A site that mixes exposed arginines and glutamates with aromatic and aliphatic side chains poses a double problem: a binder has to cover the greasy surface while leaving each charge either a partner or access to water. Here that site lay across the helices and loops of a DUF3786 domain-containing protein from Bacillota, and the binder was a nanobody. All structures and binding effects below were computed, and none was measured.

Target sequence: MVSLKTNLEAIEAMLYFWDATKDKEKVNEQFLNNLAELPVMKLVYDDEFTAESVRRILSGITNREPIRPANRKEGRFFNNNLWMLEDLSLTAEMAQPIKKLNLDALANELSQEFSQERKITVYFAPLHLEEVYVKPDALIINFFRLQPDFAGGVNVAGQPLLDYLTARLREMLG

Starting nanobody: QVQLVESGGGLVQVGGSLRLSCVVSGSIDDLDLIGWYRQAPGKRREMVADIIGDEFIDYAGSVKGRFTISRDNAKKTSYLQMNNVKPEDTGVYYCRLHLLRSYWGQGTQVTVSS

Backbone model:
């Protein structure tokens, strides 16, 4: 039986951050530290993108301080965050479909195709260059790669979100 | 005060080429975080290409292999070389510079005709 669930903790934190930063409200250090230490973020950190990268860049953005990214991943993360702040209506259109995402039908379909006992969490996270990370029991989608369509949904890499997720999950199970 | 002015837009035939320029004026040190965005009628503005620092360049999937972004820090100018253009490349092209905030140009129209 394949079990799927969605985890949006990082995106919920980012929506608060972008909204508070746009309104010039103070975002305290503890909030940024907690965000950088979320389980999904720890799954994707490497030598170039770390918890310190996240804390430093978001602190600079919310305090309106100059930021010099140290590398390509930090630079993309920085640019991605600034883009969200410029158009909060776009940000909301990116977020709404994943908040309503229901994976039950897909889990049933995959359970009929695969005999494995698997529990996979689908995360959305505020990433950088990479479109997706695949871990043994986690699929992590770069939130910044969501492209709103005209029907209230989102595409990733030119595919409707559910089609994209189905393909990635089949690859994980196959 | 930082100002960005795009130029080089116009009419181009499918499969043709066009080179856009973005001249940046004002008190700035370099173009570390400069990119090109575009907006087609009735659509949202989307990223086309970004330069981050000395060596990182990222492209939208729809233009990778066809478009090339570059910069000349001495001239404070970014370029977007558009090759093998397609009808879906039609739109207003904007350059964007990030410092403490985003600065945008006024845009230059690119129209791809058959």
């Amino acid at each position: 039986m394949v079990s799927l669930k969605t985890n949006l903790e990082a995106i919920e934190a980012m929506l608060y951050f972008w909204d508070a930063t746009k309104d010039k409200e103070k975002v305290n250090e503890q909030f940024l530290n907690n965000l950088a230490e979320l389980p999904v973020m720890k799954l994707v950190y490497d030598d170039e993108f770390t918890a310190e990268s996240v804390r430093r860049i978001l602190s600079g953005i919310t305090n309106r301080e100059p930021i010099r990214p140290a590398n390509r991943k930090e630079g993309r993360f920085f640019n991605n965050n600034l883009w969200m702040l410029e158009d909060l209506s776009l940000t909301a259109e990116m977020a709404q479909p994943i908040k309503k995402l229901n994976l039950d039908a897909l889990a049933n379909e995959l359970s009929q195709e695969f005999s494995q006992e698997r529990k996979i969490t689908v995360y959305f996270a505020p990433l950088h260059l990479e479109e997706v990370y695949v871990k043994p029991d986690a699929l992590i989608i770069n939130f910044f790669r969501l492209q709103p369509d005209f029907a209230g949904g989102v595409n990733v890499a030119g595919q409707p979100l559910l089609d994209y997720l189905t393909a990635r999950l089949r690859e994980m199970l196959g | 005060q930082v100002q960005l002015v795009e130029s080089g837009g116009g009419l181009v035939q499918v499969g043709g080429s066009l080179r856009l320029s973005c001249v940046v004026s004002g008190s700035i040190d370099d173009l570390d975080l400069i990119g090109w965005y575009r907006q087609a009628p009735g659509k949202r503005r989307e990223m086309v290409a970004d330069i981050i620092g000395d060596e990182f360049i990222d492209y939208a999937g729809s233009v990778k292999g066809r478009f090339t972004i570059s910069r000349d820090n001495a001239k404070k100018t970014s370029y977007l070389q558009m090759n093998n253009v397609k009808p879906e490349d039609t739109g207003v092209y904007y350059c964007r510079l990030h410092l403490l905030r985003s600065y945008w140009g006024q845009g230059t129209q690119v129209t791809v005709s058959s």

Numbering ran sequentially along each chain, with no antibody scheme. In the starting model, the binder's D30 and D32 formed salt bridges with target R68, and its D50 and D58 with target R76. CDR3 reached target P66, L82, W83 and E86, while the framework covered target W83 and L90. Each design made swaps in the binder and was compared with the baseline, the best design up to that point.

The first design, I52L+S102R, was predicted to bind more weakly. In CDR2, I52 had rested against target G75 and R76, and in CDR3, S102 had hydrogen bonded to target E86. Glycine leaves a helix surface open to close packing, so the branching of a side chain may matter there, but the variant had no reliable pose in which to check this.

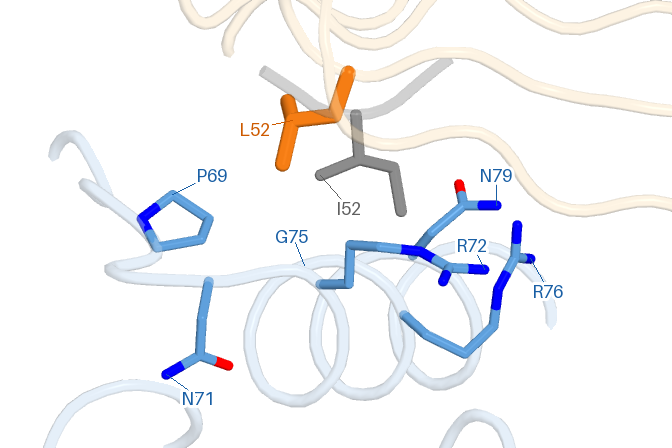
I52L near target G75 and R76, with the old side chain gray, the new one orange and target residues blue. Each close-up shows one of several predicted models, with close polar atoms joined by dashes; the discussion ignores those that don't recur across predictions.

F56W+D58Q+R96T gave a poorer predicted binder. It enlarged the CDR2 ring lying against target R72 and neutralized both D58, the partner of target R76, and CDR3's R96, the partner of target E86. Lost charge pairing was a plausible cause, although the new contacts remained uncertain.

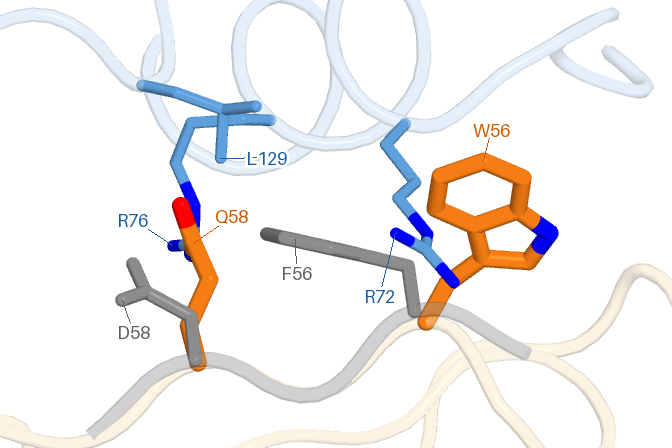
F56W+D58Q laid onto the earlier pose, near target R72 and R76.

With I52N+S102L, the modelled interface deteriorated. A polar amide replaced the hydrocarbon over target G75, and a hydrocarbon replaced the hydroxyl bonded to target E86. Either mismatch could have been costly, and no dependable structure emerged to distinguish them.

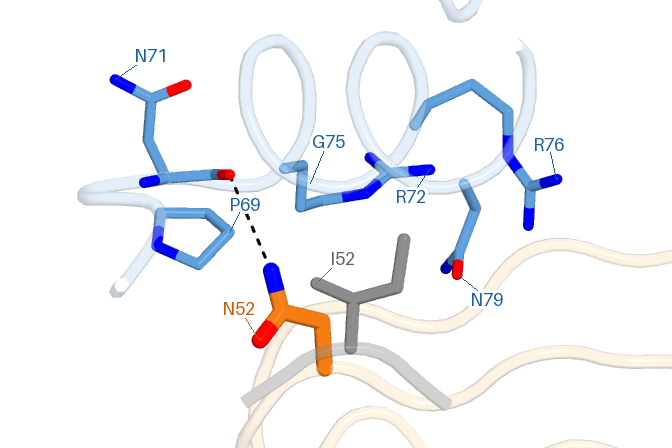
I52N beside target G75, R76 and N79.

I52L+D58G was expected to hurt binding. Both original residues had touched target R76, and glycine could offer that arginine no carboxylate, besides possibly loosening the backbone. The binder's placement was uncertain. Leucine at 52 had now appeared in two losing designs, each time with another swap that could have been responsible.

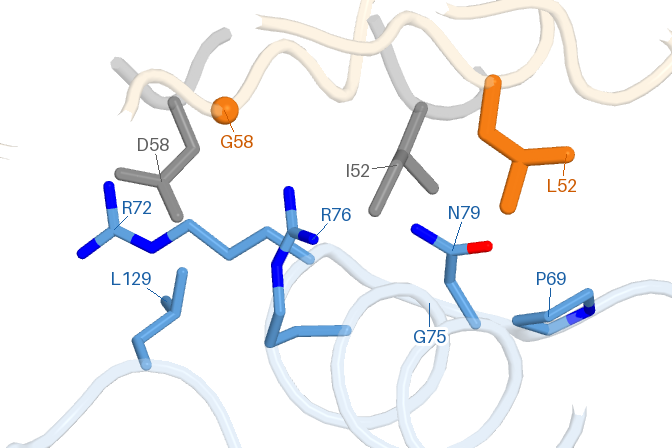
I52L+D58G around target G75 and R76.

The design L33R+D50N+L100A was predicted to destabilize the complex. In CDR1, L33 had leaned on target F78, while binder D50 had paired with target R76 and binder L100 had covered target P66. No clear pose resulted. Adding an arginine near an arginine-rich surface, while giving up nonpolar contact, may have contributed.

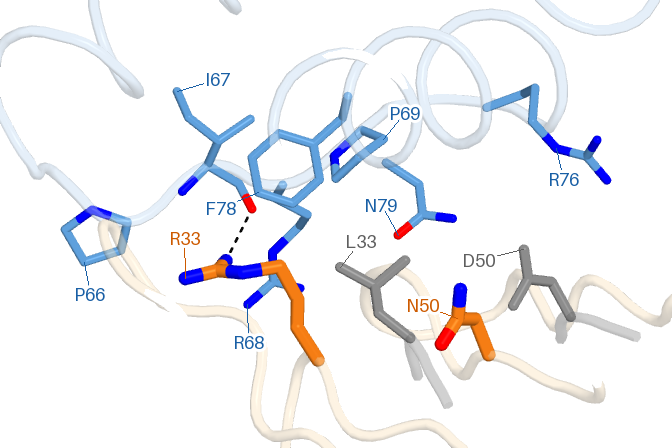
L33R+D50N among target R68, R76, F78 and N79.

Weaker binding was predicted for I52S+F56L. The old CDR2 side chains had together covered target R72, G75 and R76, along one face of a helix. Shrinking both probably left that face less well covered, though the model could not place the replacements with confidence.

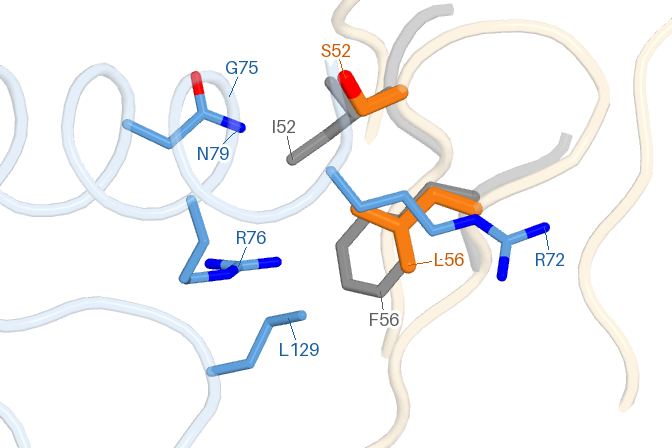
I52S+F56L superimposed on the earlier pose, with target R72, G75 and R76.

D50S+R96Q+L100F was a poorer predicted binder than the baseline. It removed the charges that had paired with target R76 and E86 and put a larger ring where leucine had met target P66. Aromatic rings often suit proline, but with no settled pose, any benefit could not be separated from the other changes.

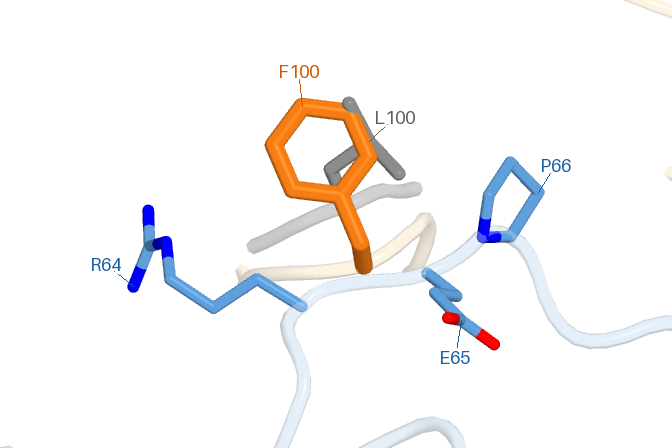
L100F next to target R64, E65 and P66.

F56M+L100Y+S102G left predicted binding about the same, so the baseline was kept. Binder M56 still lay against target R72, showing that this contact did not require a ring. Y100 met target R64 and E65 in place of P66, while G102 lost the hydrogen bond to target E86. Elsewhere, binder I52 reached target R72 and binder H98 hydrogen bonded to target N79, gains that may have offset the loss.

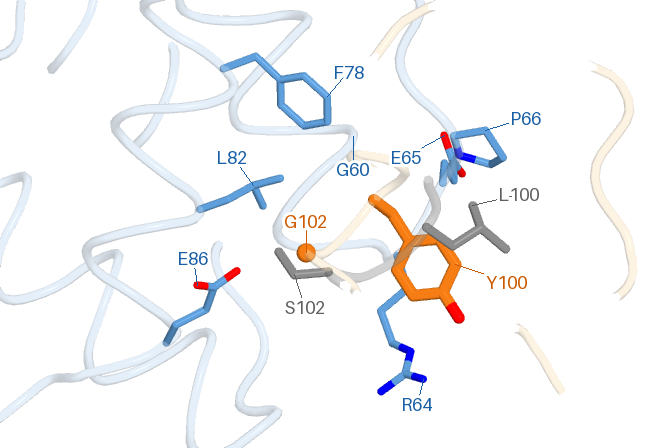
L100Y+S102G with target R64, E65, L82 and E86.

The modelled interface deteriorated with L33W+S102D. Tryptophan was far bulkier than the leucine that had fitted against target F78, and aspartate put a negative charge where serine had bonded to target E86. Crowding and repulsion were reasonable suspects, but the new arrangement was unresolved.

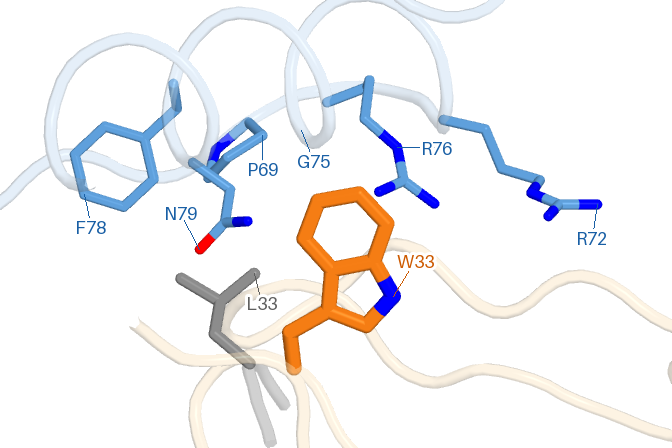
L33W near target P69, F78 and N79.

D58E+L100P was predicted to bind more weakly. Glutamate kept the charge that had paired with target R76 but carried it one carbon farther out, and proline constrained the CDR3 backbone where leucine had met target P66. Either could have disturbed the fit, and the model offered no trustworthy geometry to say which.

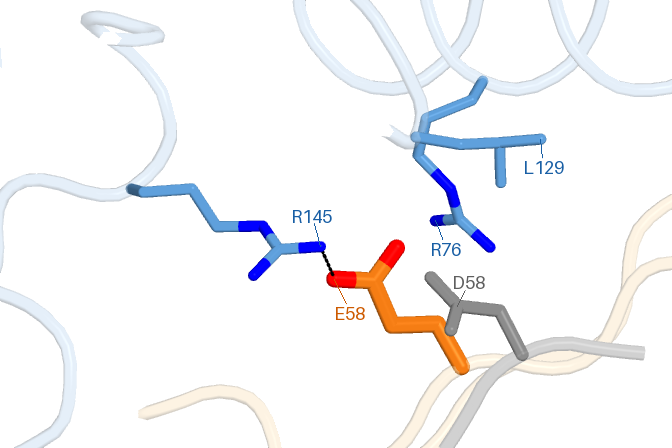
D58E beside target R76, L129 and R145.

The pair D29L+S102R was expected to hurt binding. In CDR1, D29 had made no lasting contact with the target, so any effect there was probably indirect. Arginine at binder position 102 might in principle have paired with target E86, as serine had through its hydroxyl, but no convincing pose supported that. Opposite charges also need suitable geometry.

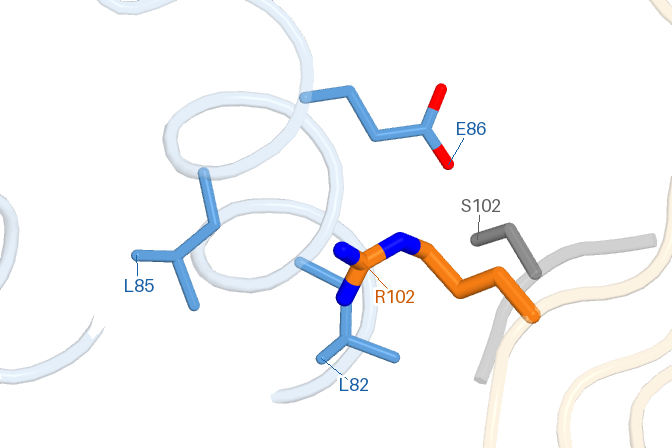
S102R near target L82, L85 and E86.

L33T+R96W made little difference to predicted binding and was not carried forward. T33 gave up target F78 and only grazed target N79. W96 settled against that same asparagine, losing arginine's contact with target W83 and its salt bridge to target E86. Binder I52 also shifted from target R76 to N79. That salt bridge therefore seemed dispensable, at least when other packing took its place.

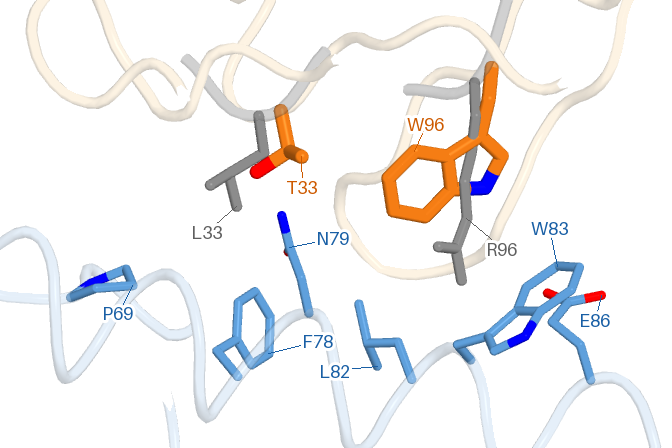
L33T+R96W among target F78, N79, W83 and E86.

F56A+R96Q was predicted to destabilize the complex. Alanine removed most of the side chain facing target R72, and glutamine removed the charge facing target E86. The tolerated M56 and W96 had both retained bulk, so lost packing may have mattered here, although the pose was too uncertain to show it.

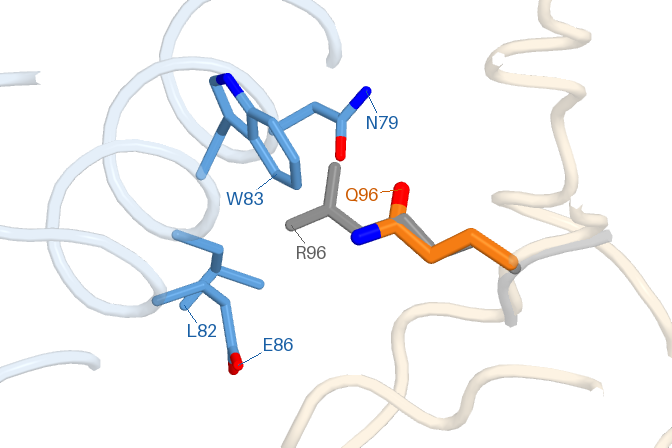
R96Q beside target N79, W83 and E86.

D50N+L99I was predicted to bind more tightly and became the baseline. N50 lost the salt bridge to target R76 and only brushed target N79, while I99 in CDR3 lost leucine's faint contact with target F78. The gains lay elsewhere in CDR2: I52 left target R76 and reached target P69, D54 paired with target R68, and F56 met target A70. Releasing the old salt bridge may have let CDR2 settle against this target loop. Neither swap was tested alone, however, and D50N had earlier been part of a losing design.

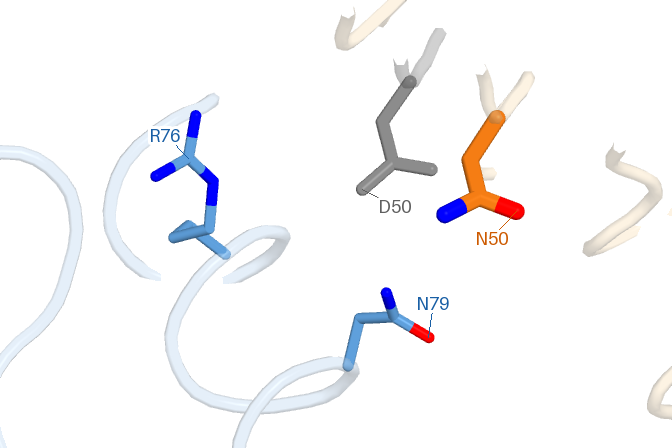
D50N with target R76 and N79.

On this baseline, N50K+L100E was a far poorer predicted binder. Lysine brought a positive charge to a position near target R76, and glutamate brought a negative one where leucine had lain against target E65 and P66. The variant could not be placed reliably, but repulsion between like charges was plausible at both positions.

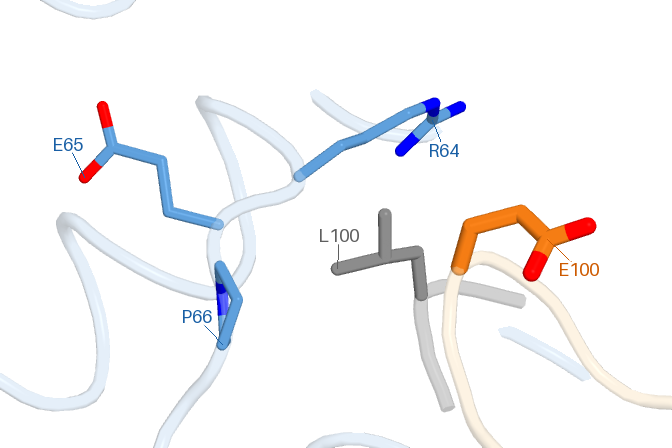
L100E laid onto the earlier pose, beside target R64, E65 and P66.

With D32I+I57L, the modelled interface improved, and both swaps joined the baseline. In CDR1, I32 gave up the salt bridge to target R68 and only skimmed target I67 and R68, while binder D30 regained its own pairing with that arginine. In CDR2, L57 made a backbone hydrogen bond to target R72, which isoleucine had scarcely touched, and binder L33 gained contact with target N79. One CDR1 acid may have been enough for the arginine, though the credit could not be divided between the swaps.

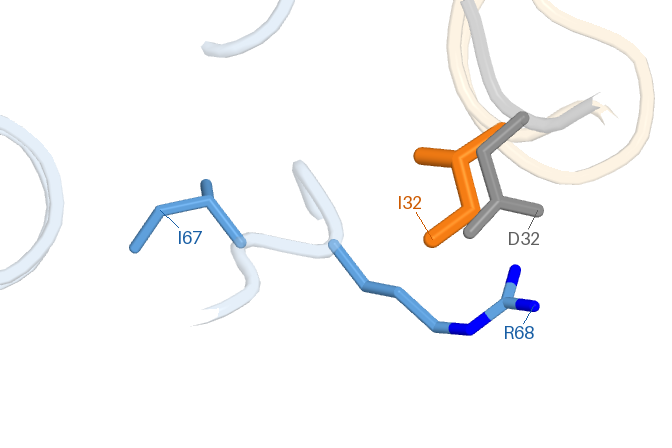
D32I next to target I67 and R68.

N50D+F56Y was predicted to bind much more weakly and was set aside. It restored the acid where N50 had lightly touched target N79 and added a hydroxyl to the ring nestled against target A70, N71 and R72. Burying either group without a partner could have been costly. Yet the starting design had accommodated D50, and without a credible new pose the contacts did not explain so large a loss.

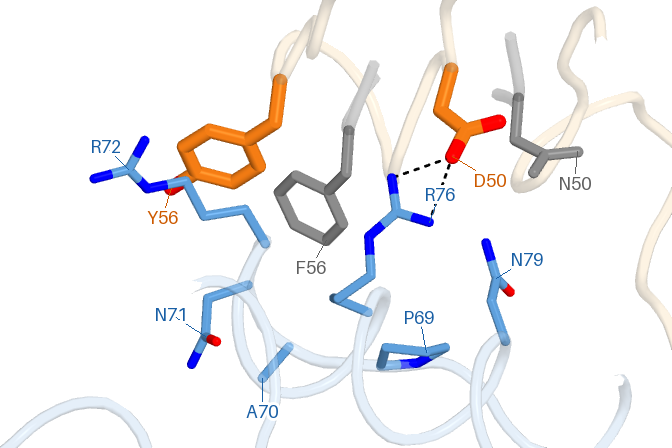
N50D+F56Y among target A70, N71, R72, R76 and N79.

F56N+H98N+L100T was predicted to bind much more tightly and became the baseline. N56 kept only glancing contact with target A70, N71 and R72. In CDR3, N98 retained histidine's contact with target L82 while adding packing against target F78 and a hydrogen bond to target N79, and T100 extended leucine's coverage of target E65 and P66 to R64. Binder R44, M47 and I52 gained contacts with target P148, R76 and R72, respectively. Some polar links lapsed, including binder R44's salt bridge to target D87 and binder L57's bond to target R72. Smaller side chains may have allowed closer seating overall, but no single swap could be credited.

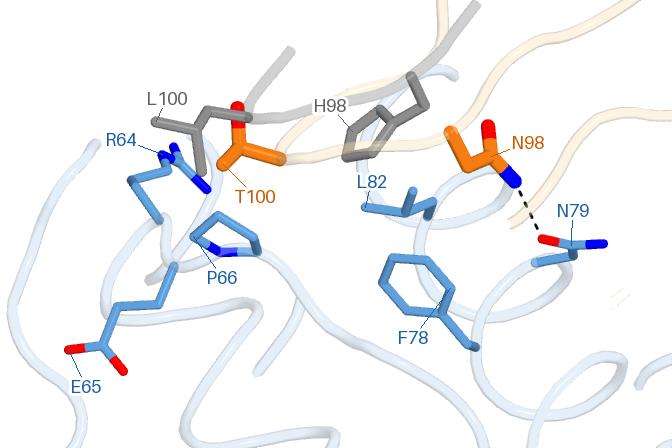
H98N+L100T with target R64, E65, P66, F78, N79 and L82.

That design was the best overall and a far better predicted binder than the start. It carried D32I+D50N+F56N+I57L+H98N+L99I+L100T, and its interface was modelled with confidence.

Final nanobody: QVQLVESGGGLVQVGGSLRLSCVVSGSIDDLILIGWYRQAPGKRREMVANIIGDENLDYAGSVKGRFTISRDNAKKTSYLQMNNVKPEDTGVYYCRLNITRSYWGQGTQVTVSS

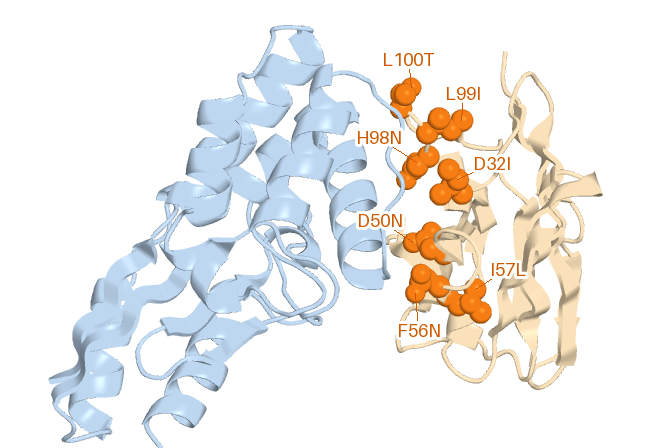
The whole final complex, with the target pale blue, the binder pale orange and side chains that differ from the start as orange spheres.

Against this target, the predictions favored a few well-placed charges around a closely packed center. Binder D30 paired with target R68, binder D58 with target R72 and R76, and binder R44 with target E93. Aliphatic side chains suited binder position 33, against target F78 and N79, and position 52, against target P69, N71, R72 and G75, while framework Y37 and R45 covered target W83. In CDR3, compact polar residues were favored: N98 for target F78, N79 and L82, T100 for the target loop from R64 to P66, and S102 for target E86. Binder R96 ended up packing against target N79 and bonding to its backbone.

The predictions did not reward keeping every salt bridge, since the best binder was neutral at positions 32 and 50. With the caution that swaps always came in groups, they disfavored designs that replaced binder I52 or D58, put a bulky residue at 33 or 102, returned a charge to 50, or placed an acid at 100 or 102, facing the target's glutamates.